# Side-chain changes in a minibinder against a bacterial RidA family protein

The target was a bacterial RidA family protein.

Target sequence: MSDQGKSIREYLPGNERQTQRSYSPAVITTGGRTIYLAGFGGATDETGRSLAGDFDGQVRTAFNNIRKTLERAGATLENVVTMTVFVTDIKNGNRFVEIRKEFFPGGRYPGSALIGIKELARPEMMVEIQAIAVAD

Starting binder sequence: GPLYRFKAPNAKDSEGNIYLADVDVWPLKGRRALALISVFLKEGDKYVLTKFATVKLRKSDSVDEMKEKIKKALEELGLTGFEVQLQ

Predicted complex (target, then binder):
């Protein structure tokens, strides 16, 4: 492999439901580096304030934590190819998918699973996102 | 942790909205570093993440040089009337 730094990322078109829910059925990559992210929550924002009870704030903080981590690895949110999303109340699922659109402008959405679970590692956590990215 | 943290409280846009900028500076391989900027709109008692930016730095930049580069990036986001403060 003479140039493993380059990558190609292809999005299979989603149907109407998949697009309305801000995910693609698949993202296909060739080449590049694979970045395996930890799970990120958002129960405390970047200013040190608790976001207990603030689902929207926790989602935005989780995405910003992912963004900042990816930037340190030479990547951006555009490089996210898939994510698994854990929420402690599945009734927040619709709100999650709407906020996610803000972080993937242009409609090039990653793959996704959105899963309701009983608890996350800390009781104030309402959401956790674990993603994989591929970048040059 | 990060090499430096900065804040710019009470930054304003042309419409008078008030923002807080939070900045982490991280080393990269070699001589480079990154300032990871997160910008929050103040809505009453809440701060809502609305903008973000990344600024390339050098590890050899002084604190004042880093402040100037961060200031320029915040100005490019339409913000004025702030001071970049080392934490």
């Amino acid at each position: 492999m003479s140039d493993q730094g380059k990558s190609i990322r292809e999005y299979l078109p989603g149907n109407e439901r998949q697009t309305q829910r801000s995910y693609s059925p698949a993202v296909i990559t060739t080449g590049g580096r694979t970045i395996y992210l930890a799970g990120f929550g958002g129960a405390t924002d970047e200013t040190g304030r608790s976001l207990a009870g603030d689902f929207d704030g926790q989602v935005r903080t989780a995405f910003n934590n992912i963004r900042k981590t990816l930037e340190r690895a030479g990547a951006t949110l555009e490089n996210v190819v898939t994510m698994t999303v854990f929420v402690t109340d599945i009734k927040n699922g619709n709100r999650f998918v709407e906020i996610r659109k803000e972080f993937f402008p242009g409609g090039r959405y990653p793959g996704s699973a959105l899963i309701g679970i009983k608890e996350l590692a800390r009781p104030e956590m309402m959401v956790e996102i674990q993603a994989i990215a591929v970048a040059d | 942790g990060p090499l430096y943290r900065f804040k710019a409280p009470n930054a304003k846009d042309s419409e008078g909205n008030i923002y807080l900028a939070d900045v982490d500076v991280w080393p990269l391989k070699g001589r480079r570093a990154l300032a990871l900027i997160s910008v929050f709109l103040k809505e009453g008692d809440k701060y809502v993440l609305t903008k973000f930016a990344t600024v390339k730095l050098r590890k050899s930049d002084s604190v004042d040089e880093m402040k100037e580069k961060i200031k320029k990036a915040l100005e490019e986001l339409g913000l004025t009337g702030f001071e970049v403060q080392l934490q």

Every structure here was computed, and every binding outcome was inferred from those models rather than measured.

## 1. F52M

The predicted effect of F52M on binding was strongly negative against the reference, meaning the best design so far, here the starting one. Binder F52, on strand 4, had rested against target R67 and F103. With methionine there, the binder could not be placed reliably. Presumably a flexible chain was a poor substitute for a flat ring beside an arginine and another aromatic.

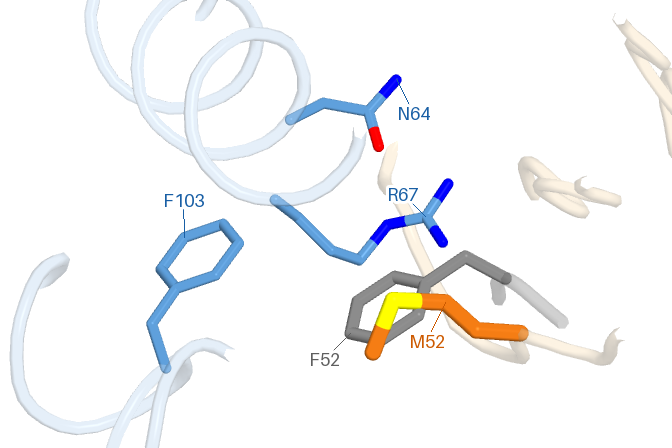
F52M near target N64, R67 and F103, with the old side chain in gray, the new one in orange and target residues in blue. In every panel, a dashed line is a polar contact in that particular model; only those that persist from model to model count as bonds in the text.

## 2. I37D

Under I37D, the interface was predicted to become weaker. Binder I37, on strand 3, had hydrogen-bonded to target R67 through its backbone, which aspartate could in principle also do, but the mutant had no dependable bound position. Aspartate suits a β-strand less well than isoleucine, so it may have unsettled the backbone that made this bond.

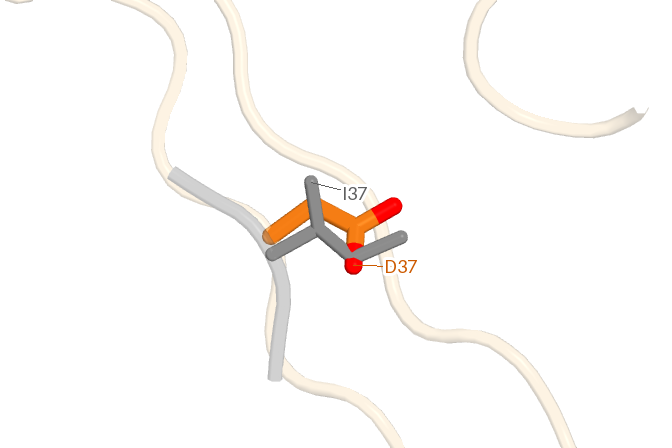
I37D on the binder, with no target residue near enough to be drawn.

## 3. F52E

The modelled interaction of the F52E mutant lost a great deal of strength against the reference. The ring that had met target R67 and F103 was gone, and no convincing complex emerged. Glutamate might have paired with the arginine, but a complementary charge apparently could not replace aromatic packing.

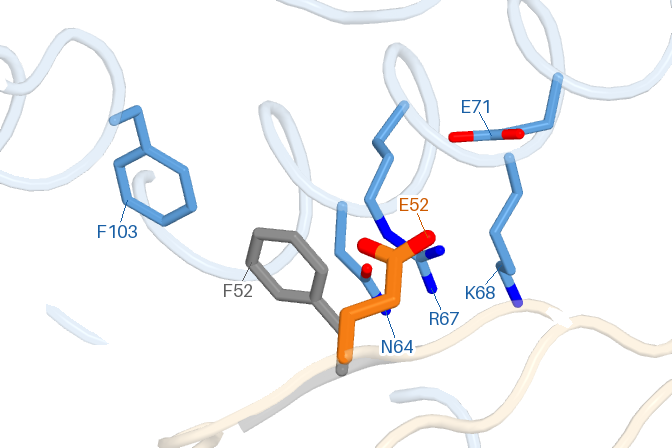
F52E laid onto the earlier design's pose, with target N64, R67, K68, E71 and F103.

## 4. F52V

For F52V, the computed call was far worse, and the binding geometry was again uncertain. Valine is hydrophobic and sits comfortably in a strand, but it was probably too short to cover target R67 and F103 as phenylalanine had.

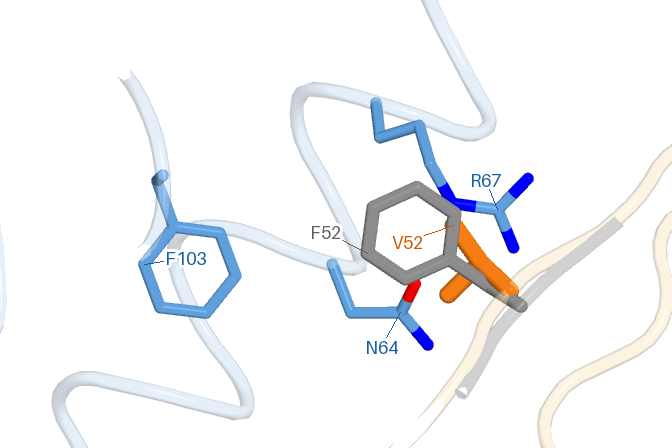
F52V superimposed on the earlier design's pose, beside target N64, R67 and F103.

## 5. L36V

L36V was predicted to be highly unfavorable for binding. Binder L36, on strand 3, had lain against target K68, E71 and R72, helical residues whose charged tips sit on stems that offer nonpolar surface. The mutant gave no trustworthy arrangement to inspect, but valine likely lacked the reach to span that patch. The starting design remained the reference.

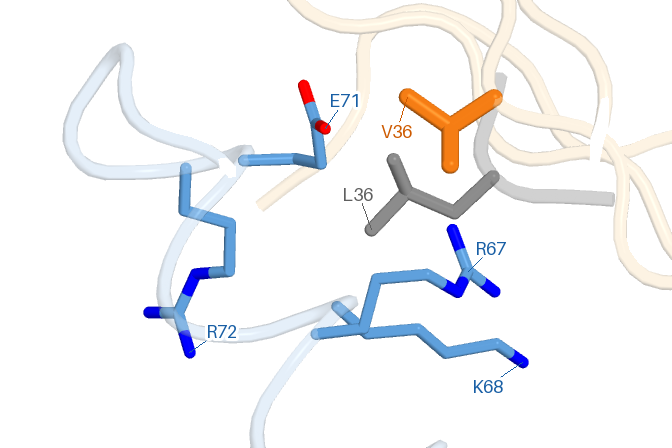
L36V with target R67, K68, E71 and R72.

## 6. D24E

The effect of D24E on predicted binding was positive. Binder D24, on strand 2, had formed a salt bridge with target K68. Glutamate kept the bridge and also packed against the lysine, so its extra methylene seems to have added contact surface without spoiling the charge pairing. D24E was carried forward in the new reference.

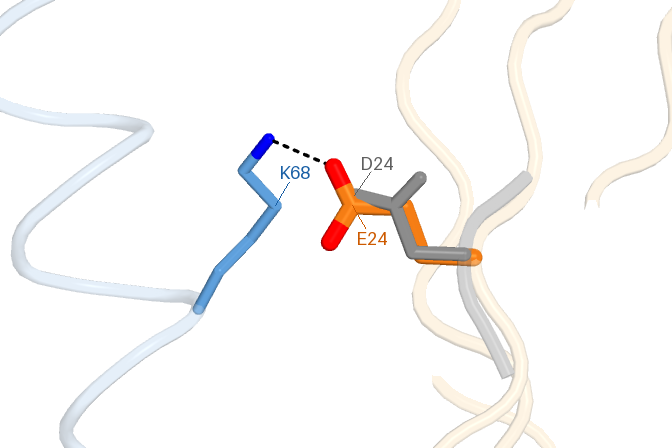
D24E beside target K68.

## 7. V48W

Under V48W, the modelled interface became weaker. Binder V48, on strand 4, had only grazed target R60, and the much larger tryptophan found no consistent contact with the target at all. The added bulk brought no packing, although the loss of so marginal a contact hardly explained the decline. Valine was kept.

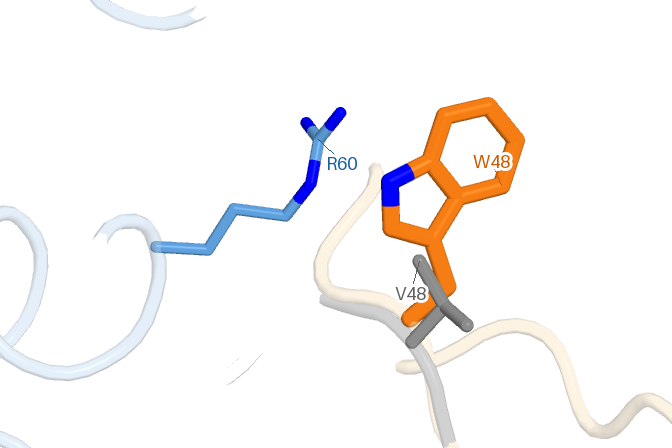
V48W near target R60.

## 8. F52W

The F52W mutant was predicted to gain strength over the reference. Tryptophan lay against the same target residues as phenylalanine had, R67 and F103. With the partners unchanged, the likely benefit was the broader indole face, which can cover more of a neighboring ring and interacts well with arginine. F52W joined D24E in the reference.

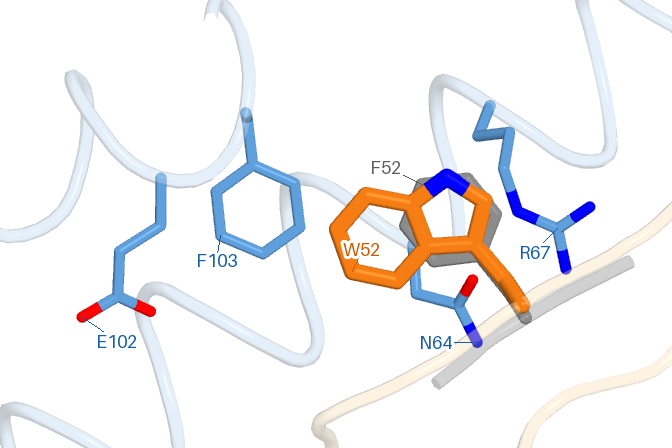
F52W among target N64, R67, E102 and F103.

## 9. D22F

For D22F, the computed call was better. Binder D22, on strand 2, had just brushed target E46, whereas phenylalanine packed against both E46 and T47 in a target loop. Binder S38 gained a hydrogen bond to target E46, and binder F40 came against target D45.

There were costs: binder E24 now sat near the like charge of target E46, binder K46 lost its salt bridge to target D54, and binder L49 left target F103. Replacing a carboxylate beside an acidic loop with an uncharged packing surface apparently outweighed them. The reference now carried D22F, D24E and F52W.

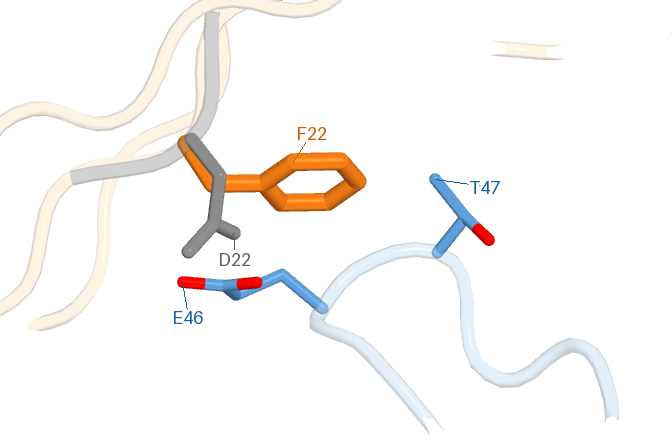
D22F with target E46 and T47.

## 10. T54V

T54V was strongly unfavorable for predicted binding. Binder T54, on strand 4, had hydrogen-bonded to target R67 and E71 while also packing on E71. Valine kept only the packing, and the backbone bond from binder A53 to target R67 disappeared too. Renewed contact between binder L49 and target F103 did not compensate. Since valine has nearly the shape of threonine, with a methyl in place of the hydroxyl, the comparison pointed to that hydroxyl as the important feature.

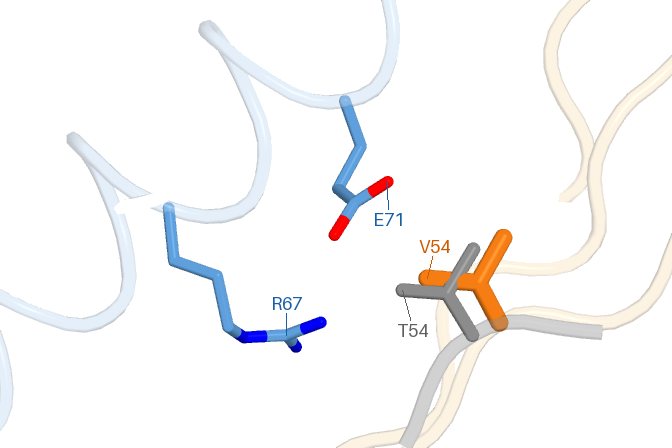
T54V next to target R67 and E71.

## 11. L20F

The computed effect of L20F on binding was negative. Binder L20, on strand 2, made only glancing contact with target T47, and phenylalanine did no more. Elsewhere, binder S38 lost its hydrogen bond to target E46 and binder F40 came off target D45. Binder L49 regained target F103 and binder E24 was no longer close to target E46, but the larger ring may on balance have disturbed the fit against the loop.

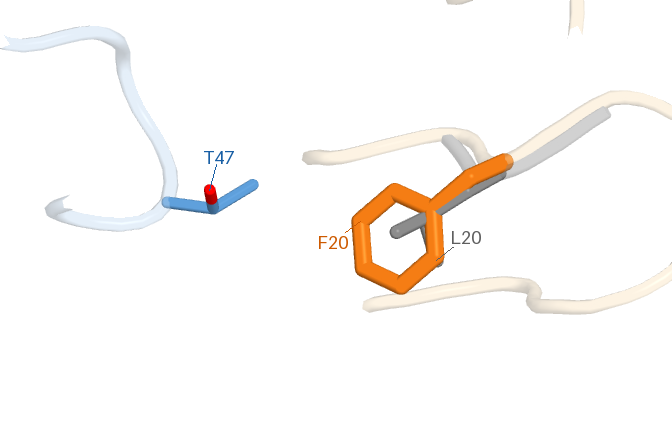
L20F near target T47.

## 12. W52Y

Under W52Y, the interface was expected to become weaker. Tyrosine still packed against target R67 and F103, so the identity of the partners did not explain the difference. Taken with the other mutations at binder position 52, the result suggested that an aromatic ring supported the binding mode and that the larger indole served it best. Tryptophan stayed.

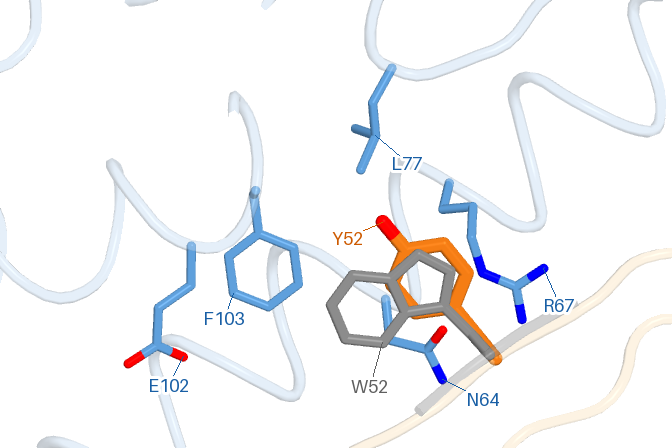
W52Y with target N64, R67, L77, E102 and F103.

## 13. L34V

The L34V mutant kept about the predicted strength of the reference. Binder L34, on strand 3, had packed against target E71, which valine only just reached. Binder L36 also lost contact with target R72, while binder K46 recovered its salt bridge to target D54. These changes may have offset one another, or may each have mattered little. The reference retained leucine.

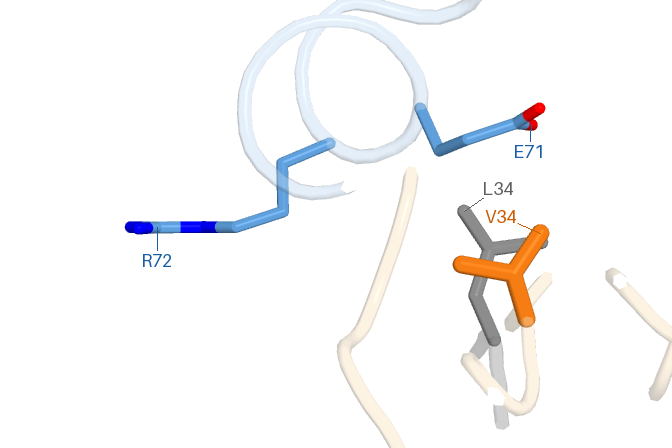
L34V beside target E71 and R72.

## 14. L20A

For L20A, the prediction came out worse. Alanine did not maintain even the light touch that leucine had on target T47. Binder S38 lost its bond to target E46 and binder F40 lost target D45 and T47, although binder L49 picked up target F103. Both a larger and a smaller residue had now cost loop contacts, suggesting that L20 helped position its binder neighbors.

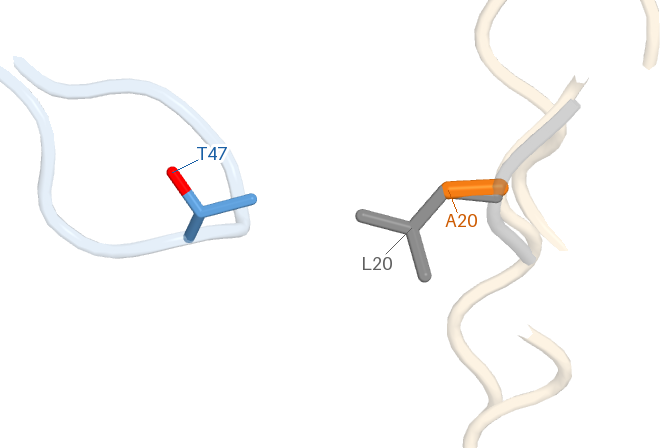
L20A with target T47.

## 15. L49F

L49F was unfavorable for binding in the model. Binder L49, on strand 4, had packed against target R60 and N64. Phenylalanine kept both, reached target F103 and added a backbone hydrogen bond to R60, while binder W52 gained target L77. However, target E46 lost its packing with binder F22 and its bond to binder S38, along with its unfavorable proximity to binder E24. A closer fit on the helices may thus have come at the expense of the loop.

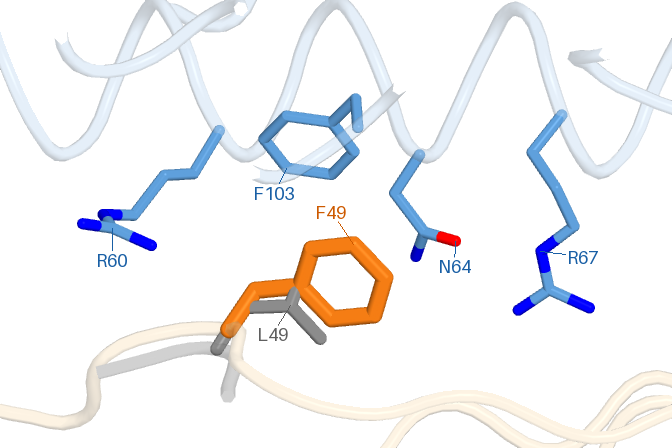
L49F among target R60, N64, R67 and F103.

## 16. L36V

The predicted effect of L36V, this time on the reference carrying D22F, D24E and F52W, was strongly negative. Here the contacts could be read: valine held target K68 but lost E71 and R72, supporting the idea that it was too short. Binder S38 also let go of target E46, and binder F40 of target D45 and T47, with only a contact between binder L49 and target F103 in return.

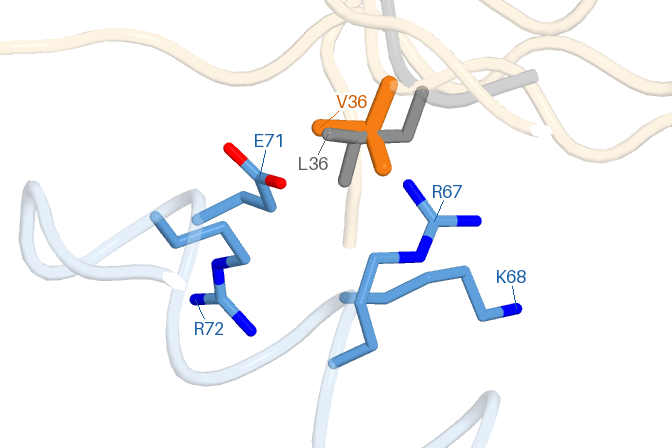
L36V alongside target R67, K68, E71 and R72.

## 17. L36Q

Under L36Q, the computed interface became weaker. Glutamine kept leucine's packing on target K68 and R72, though not on E71, and it hydrogen-bonded to E71, R72 and the K68 backbone. Binder L34 also reached target R72. Yet the salt bridge from binder E24 to target K68 was lost, as was the backbone bond from binder A53 to target R67. The new hydrogen bonds probably failed to repay those losses and the cost of taking an amide out of water.

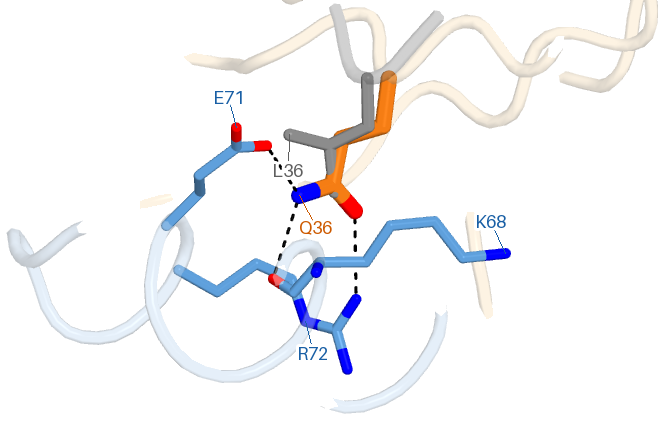
L36Q with target K68, E71 and R72.

## 18. L36Y

The L36Y mutant was predicted to lose much strength against the reference. Where leucine had fitted against target K68, E71 and R72, tyrosine left the binder without a well-defined placement. No contacts could be compared, but a long, rigid ring may have been too large for the space.

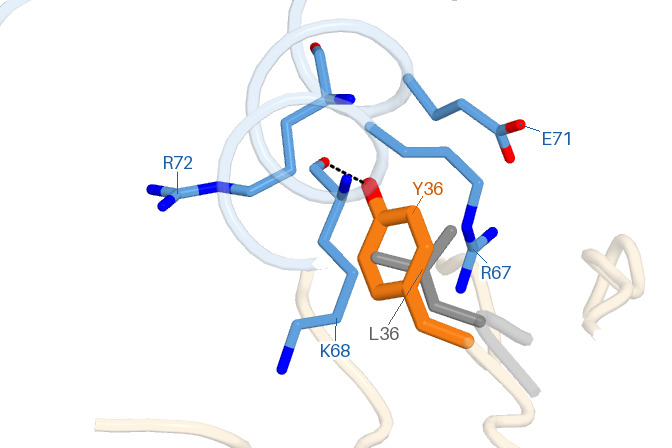
L36Y near target R67, K68, E71 and R72.

## The final design and what the target favors

The best design overall was mutant 9, which combined D22F, D24E and F52W. Its interface was confidently modelled, and its predicted binding was far better than that of the starting design.

Final binder sequence: GPLYRFKAPNAKDSEGNIYLAFVEVWPLKGRRALALISVFLKEGDKYVLTKWATVKLRKSDSVDEMKEKIKKALEELGLTGFEVQLQ

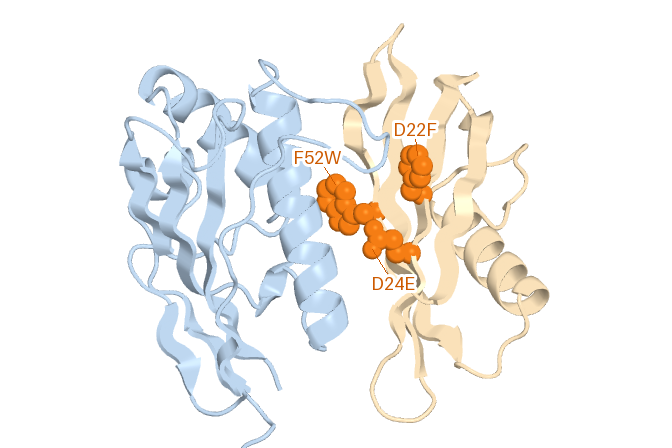
The whole final complex, with the target in pale blue, the binder in pale orange and the side chains that differ from the start as orange spheres.

Against the target's helices, the predictions favored a broad aromatic at binder position 52, preferably tryptophan, on target R67 and F103, and leucine at position 36 across target K68, E71 and R72. They also favored glutamate at position 24 to pair with target K68, and the threonine hydroxyl at position 54 to bond with target R67 and E71. Target R67 appeared central, since it also bonded to binder S38 and the backbones of binder I37 and A53. Against the target's loop at D45 to T47, the models preferred phenylalanine to aspartate at binder position 22, with leucine retained at position 20.

The predictions argued against nonaromatic residues at binder position 52, against shorter, bulkier or polar replacements at 36, against aspartate at 37, and against losing the hydroxyl at 54. Extra aromatic bulk at 20, 48 or 49 was also disfavored, as was alanine at 20, whereas position 34 tolerated valine. Overall, they favored side chains sized to hold the helices and the loop at the same time.